# Substitutions in a nanobody against a Paramecium protein-disulfide reductase

The target is a protein-disulfide reductase from Paramecium, possibly just one domain of it.

Target sequence: MDNNFFGDTFVNKNGPCKIKLSDMKVIVLYFCASWCPPCVNFTPTLVEFYNDVNLETKQLEIIWVSQEESESQFKKYLEEMPWPAIPHNDKRIQQLVDKYEIKGIPTVTVLRKNGDVAKKNGKQDILKEGEGAYNLWEQLVNSE

Starting nanobody, numbered sequentially rather than by an antibody scheme: EVQLVESGGGLVQAGGSLRLSCVASGITIGDNALAWYRQPPGNERDWVATIASRYILYADSVKGRFTVSRDNAKNTLYLQMNSLEPEDTATYYCWDFENKIWGQGTLVTVSS

The predicted pose of the binder on its target:
Amino acid sequence: MDNNFFGDTFVNKNGPCKIKLSDMKVIVLYFCASWCPPCVNFTPTLVEFYNDVNLETKQLEIIWVSQEESESQFKKYLEEMPWPAIPHNDKRIQQLVDKYEIKGIPTVTVLRKNGDVAKKNGKQDILKEGEGAYNLWEQLVNSE
Amino acid sequence: EVQLVESGGGLVQAGGSLRLSCVASGITIGDNALAWYRQPPGNERDWVATIASRYILYADSVKGRFTVSRDNAKNTLYLQMNSLEPEDTATYYCWDFENKIWGQGTLVTVSS
């Protein structure tokens, strides 16, 4: 996936950052917000999954597509995330919600390299299979 | 002074309905993410429902029975509770995620 597929402006908990999607085997969009208790309960599990999958080599990237209602909520919740986010109030947030037809949160959308959906919501894969969800997703994104 | 004030609680028989209100003062609730929580007697405060600009979310235990809504002209959050069960007995609170304030609560008692 081209590094600029989602544009070139991103932030992480340390400030503005660049992302490198072309080296990633699996790319995921994470739709969530801190005002959503199911999201707050799930995010620590996703953090552990992300760190475990990337322990030896970075192969999974997650981009947070925030549903926060304010800049202060966004900045506070970003401190709990090891992955990049689209900045608060960026037009790409609504564009991605519409493109991927997001109807609820938390949603873990697994993408093929062309941006098509490989798994609409991978949350249950993680809850059931732990790190094994990554292997499932890698097979899905390499299949037709 | 910034306040959230719940009302509409009371005693109702199982299968009945109640409508709770949460009136905000000192702030404009707008499209802020707002929630209902409940605290059953002797238990922790549990999430019930959230209404935000794009989403309406419900706890599994209340899906299909409760409806959250808001009226920005009246600066008021609502919870319509139908098909009430004894386990819905709790003090119900509203919460504003942006301003980080709780209401004082309204007691709902559902008798069998």

All structures and effects on binding described here come from computation, not from experiment.

## A33K in CDR1

The A33K variant underperforms the starting design in silico by a wide margin. The binder's A33 packs against the target's W35, whereas the lysine variant has no reliable docked arrangement. A long, charged side chain probably cannot fit where a methyl group meets the tryptophan. The starting design remains the baseline.

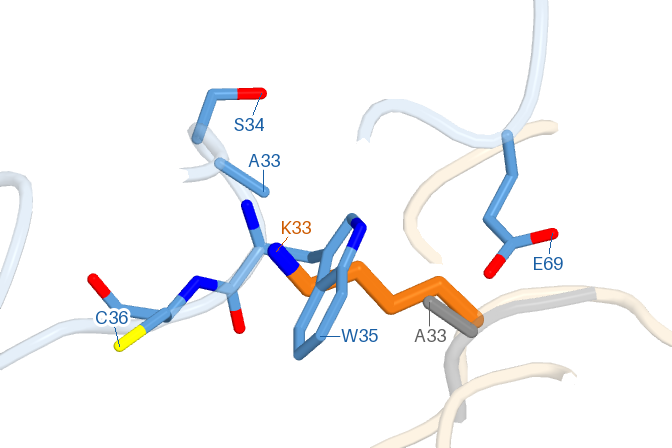
A33K, laid onto the earlier design's pose near target A33, S34, W35, C36 and E69, with the old side chain in gray, the new one in orange and target residues in blue. Dashes in these pictures mark polar contacts in a single prediction; a bond that most other predictions lack is treated as absent in the text.

## Y55H in CDR2

Y55H is predicted to diminish binding. In the baseline, the binder's Y55 lies against target W35, Q67 and the K103–G104–I105 loop, and also hydrogen bonds to Q67. With histidine, the model cannot place the binder with confidence. The smaller, more polar ring may be a poor substitute for the tyrosine's broad packing surface, and tyrosine stays.

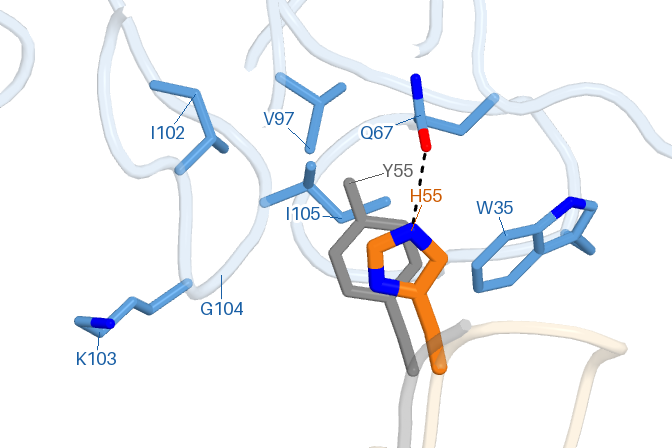
Y55H beside target W35, Q67, V97 and I102 through I105.

## A33N in CDR1

The calculation disfavors A33N. The alanine's contact with target W35 gives way to an uncertain pose, so there are no new contacts to read. Asparagine is shorter than lysine and uncharged, but it still adds bulk and polarity, which suggests that charge alone is not the problem here. The baseline is unchanged.

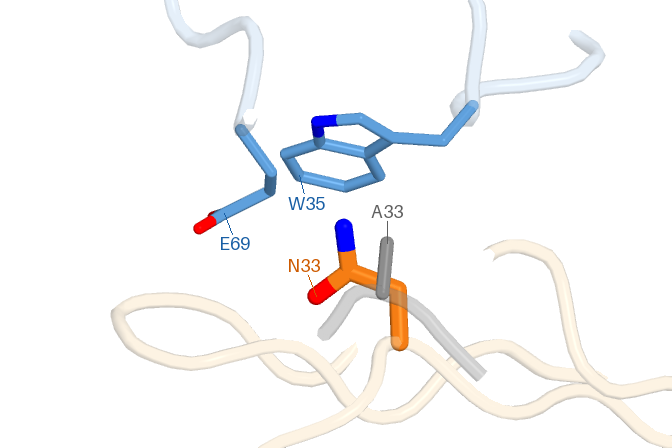
A33N with target W35 and E69.

## A52G in CDR2

A52G is predicted to diminish binding sharply. The binder's A52 also rests on target W35, and the glycine variant yields no dependable complex. Removing the methyl group takes away a packing surface and makes the backbone more flexible, and either could unsettle CDR2. Alanine is retained.

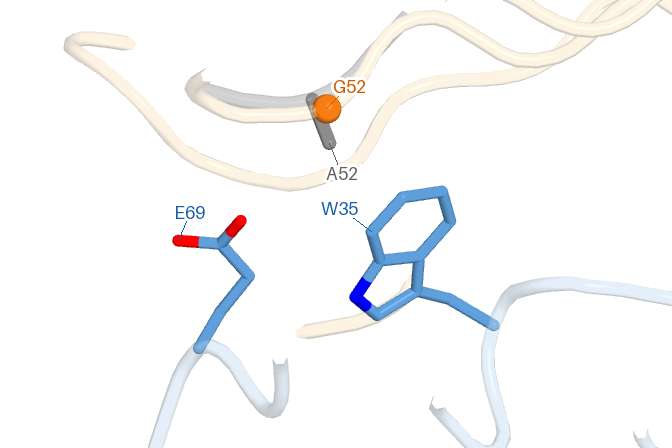
A52G with target W35 and E69.

## N32H in CDR1

The N32H variant outperforms the baseline in silico. The binder's N32 has no consistent contact with the target, and H32 only grazes target E69. Elsewhere, binder L57 gains packing against target W35, and binder E98 gains a hydrogen bond to target S72.

The histidine's own contact seems too light to explain the result, so the benefit may come from a small shift in how the binder sits. N32H joins the baseline.

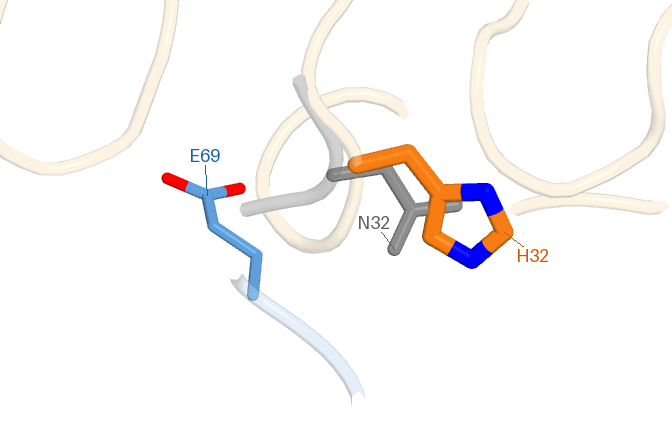
N32H and target E69.

## F97T in CDR3

F97T is strongly favored by the calculation. Phenylalanine and threonine both pack on target W35, so this contact does not require an aromatic ring. Binder Y55 picks up packing against target K103, while the hydrogen bond from binder E98 to target S72 disappears.

These changes do not obviously account for so large a gain. One plausible reading is that a compact side chain with a hydroxyl group better suits a site bordered by both the tryptophan and the polar Q73 of the target. The baseline now carries N32H and F97T.

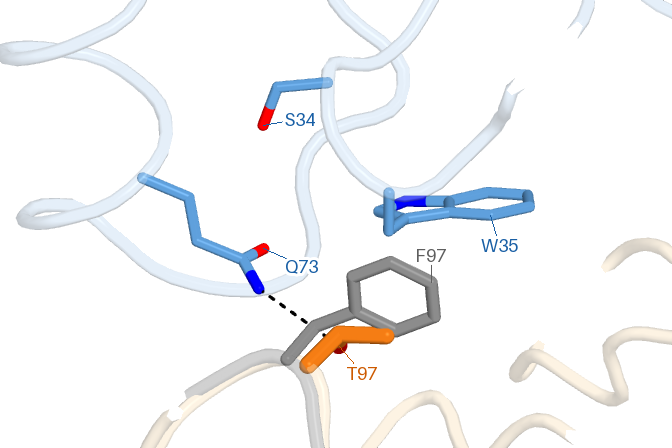
F97T among target S34, W35 and Q73.

## A33Y in CDR1

A33Y is heavily disfavored by the calculation. Tyrosine could in principle stack on target W35, which the alanine already touches, but no trustworthy pose emerges. A charged, a polar and an aromatic replacement have now all lost to alanine. Each is larger, so limited space is the simplest inference, and A33 stays.

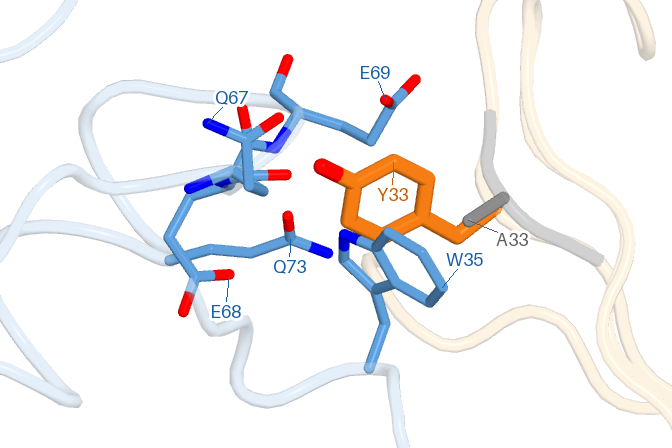
A33Y, laid onto the earlier design's pose, with target W35, Q67, E68, E69 and Q73.

## Y55M in CDR2

The Y55M variant underperforms the baseline in silico. Methionine keeps the tyrosine's packing against target W35, Q67, G104 and I105, but loses the K103 contact and the hydrogen bond to Q67. Its flexible chain probably covers the target loop less well than a flat ring does, although this variant cannot separate lost packing from the lost hydrogen bond. It is not carried forward.

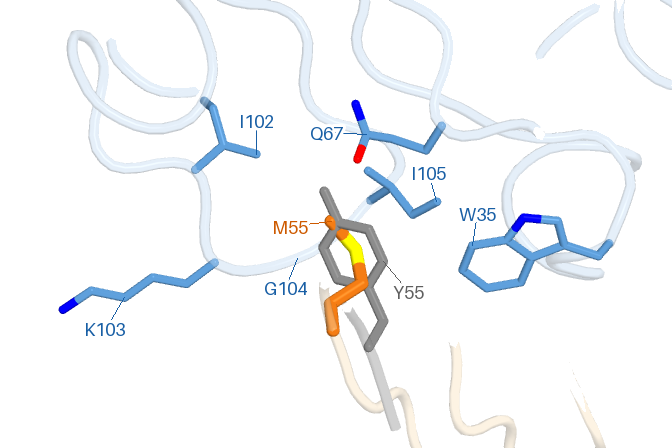
Y55M beside target W35, Q67 and I102 through I105.

## T97I in CDR3

A large drop in binding is predicted for T97I. The binder's T97 packs on target W35, while the isoleucine variant has no well-defined pose. Both residues branch at the beta carbon, but isoleucine is larger and lacks the hydroxyl. Since phenylalanine also fares worse than threonine, the site seems to prefer something small and partly polar to a larger hydrophobe. Threonine is kept.

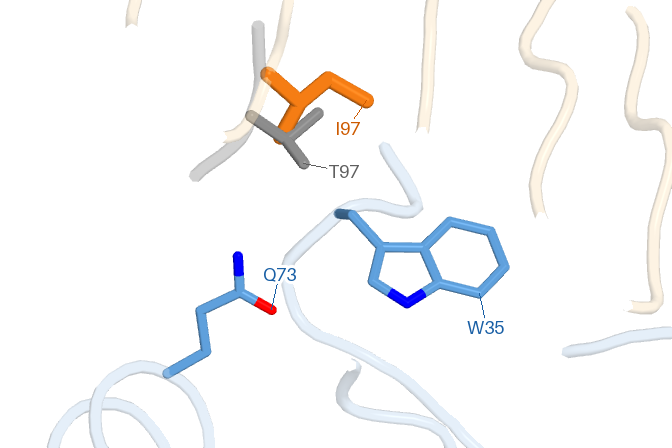
T97I with target W35 and Q73.

## R54E in CDR2

R54E falls far behind the baseline in silico. In the current baseline, the binder's R54 hydrogen bonds to target Q67 and Q94 and packs against target V97. With glutamate, the docking becomes unreliable.

Arginine combines a long stem for packing with a tip that donates hydrogen bonds. Glutamate is shorter, normally only accepts them and has the opposite charge, so it is unlikely to do the same job. R54 remains.

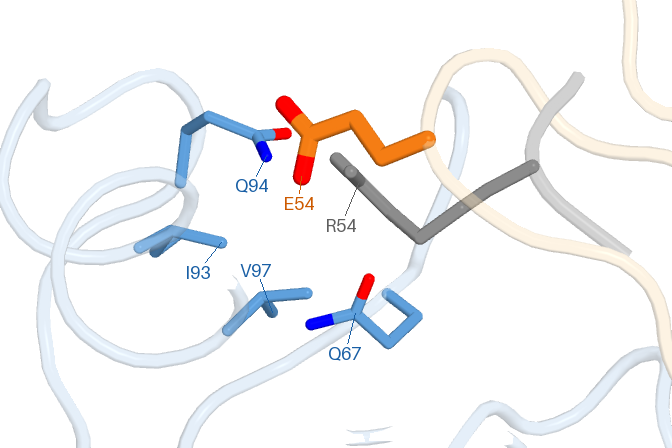
R54E near target Q67, I93, Q94 and V97.

## L57V in CDR2

L57V is predicted to boost binding. Valine preserves the leucine's packing against target W35 and C36, and binder A52 gains a contact with target E69. The shorter side chain may let CDR2 settle more snugly while keeping a hydrophobic surface against the tryptophan and cysteine. L57V is added to N32H and F97T in the baseline.

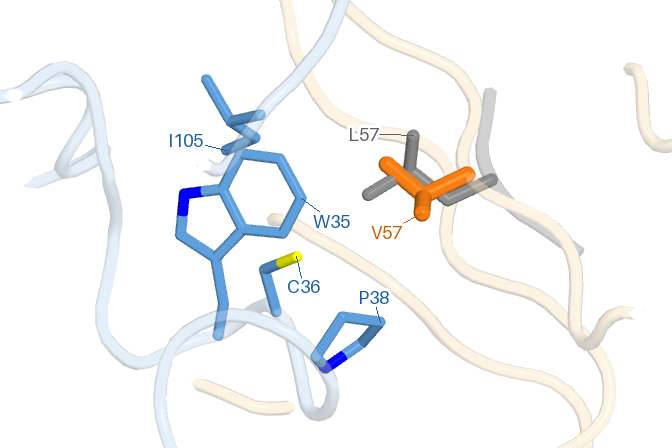
L57V with target W35, C36, P38 and I105.

## E98R in CDR3

The calculation strongly disfavors E98R. The binder's E98 hydrogen bonds to target S70 and Q73, whereas arginine makes neither bond and only brushes target E69. The losses extend into CDR2, where binder A52 stops packing on target E69, R54 loses its hydrogen bond to target Q67, and V57 leaves target W35.

An arginine near a target glutamate might look attractive, but no salt bridge appears. The original carboxylate, a good acceptor for serine and glutamine, probably helps position the whole binder. E98 is retained.

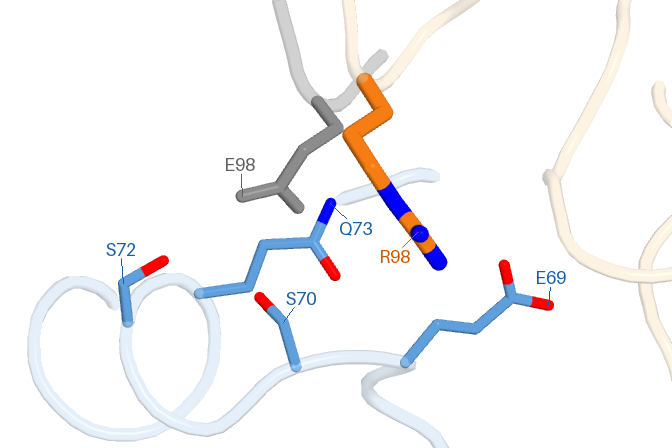
E98R near target E69, S70, S72 and Q73.

## A52V in CDR2

A52V is predicted to weaken binding substantially. The binder's A52 now touches both W35 and E69 of the target, and the valine variant cannot be docked convincingly. Together with the glycine result, this suggests a closely fitted space that a methyl group fills and a branched side chain overcrowds. The baseline keeps alanine.

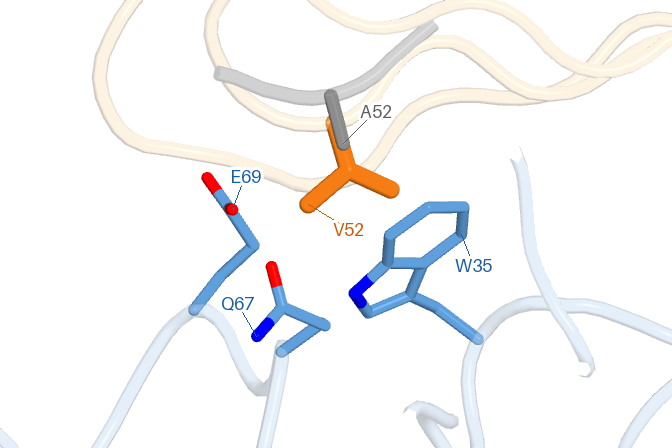
A52V, laid onto the earlier design's pose, with target W35, Q67 and E69.

## Y55F in CDR2

Y55F is favored by the calculation. Phenylalanine gives up the tyrosine's hydrogen bond to target Q67 and its contact with target W35. It still packs on target Q67, K103, G104 and I105, and now also reaches target V97 and I102.

The hydrogen bond is therefore dispensable in the model. Without the hydroxyl, the ring seems free to sit against more of the target's hydrophobic surface. Given that histidine and methionine both underperform tyrosine, the likely preference is for a broad, nonpolar aromatic ring. Y55F enters the baseline.

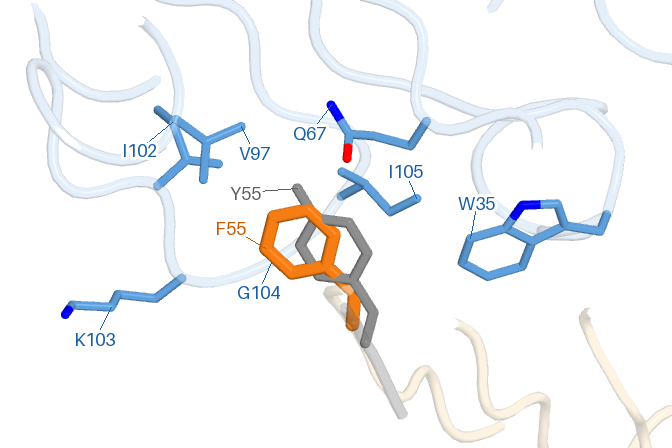
Y55F beside target W35, Q67, V97 and I102 through I105.

## A52H in CDR2

The A52H variant greatly underperforms the baseline in silico. Histidine packs on target W35 and E69 just as alanine does, but its neighbors suffer. Binder S53 loses both its backbone and side-chain hydrogen bonding to target E69, and binder V57 loses contact with target W35. The backbone of binder A33 bonds to target E69 instead, and binder E98 ends up close to that same negatively charged residue.

The larger ring appears to force a rearrangement around target E69, trading a useful CDR2 anchor for charge repulsion. A52 stays.

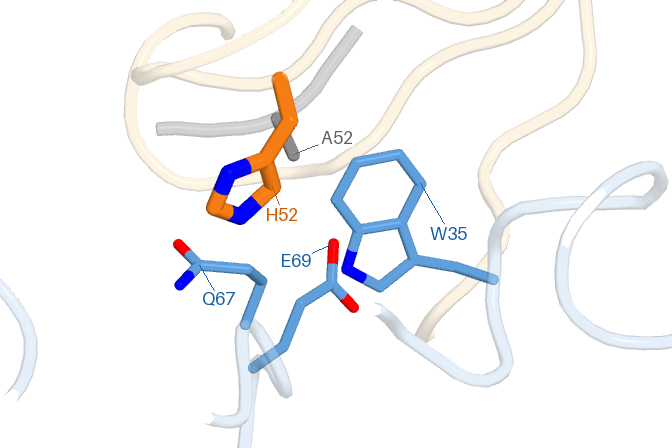
A52H with target W35, Q67 and E69.

## The final design

The best design overall carries N32H, F97T, L57V and Y55F. It far outperforms the starting nanobody in silico, and its interface is predicted with confidence.

Final sequence: EVQLVESGGGLVQAGGSLRLSCVASGITIGDHALAWYRQPPGNERDWVATIASRFIVYADSVKGRFTVSRDNAKNTLYLQMNSLEPEDTATYYCWDTENKIWGQGTLVTVSS

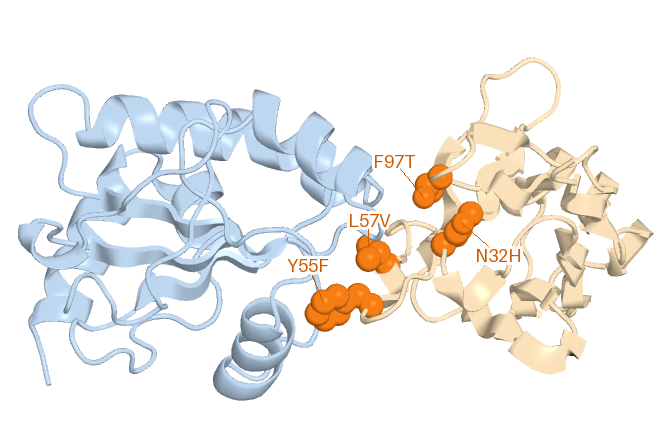
The whole final complex, with the target in pale blue, the binder in pale orange and the side chains that differ from the start as orange spheres.

## What this target wants from a binder

The predictions favor compact side chains around target W35, which is contacted by binder A33, T50, A52, V57 and T97. Alanine is preferred over every replacement tried at 33 and 52. Valine beats leucine at 57 and, in the final model, also touches target C36 and P38. Threonine is preferred at 97, where it ends up both packing on the tryptophan and hydrogen bonding to target Q73.

Beside this cluster, the calculation favors phenylalanine at binder position 55, against target V97 and the I102–I105 loop. Polar anchors complete the modelled interface: binder S53 bonds to target E69, R54 to target Q67 and Q94, and E98 to target S70 and Q73. Histidine is favored over asparagine at binder position 32, though its role is unclear. Binder W47 packs on target P37 and P38, and binder K100 sits near the like-charged target K76, but no variant tests either position.

The predictions argue against added bulk at binder positions 33 and 52, glycine at 52, large hydrophobes at 97, histidine or methionine at 55, and charge reversal at 54 or 98.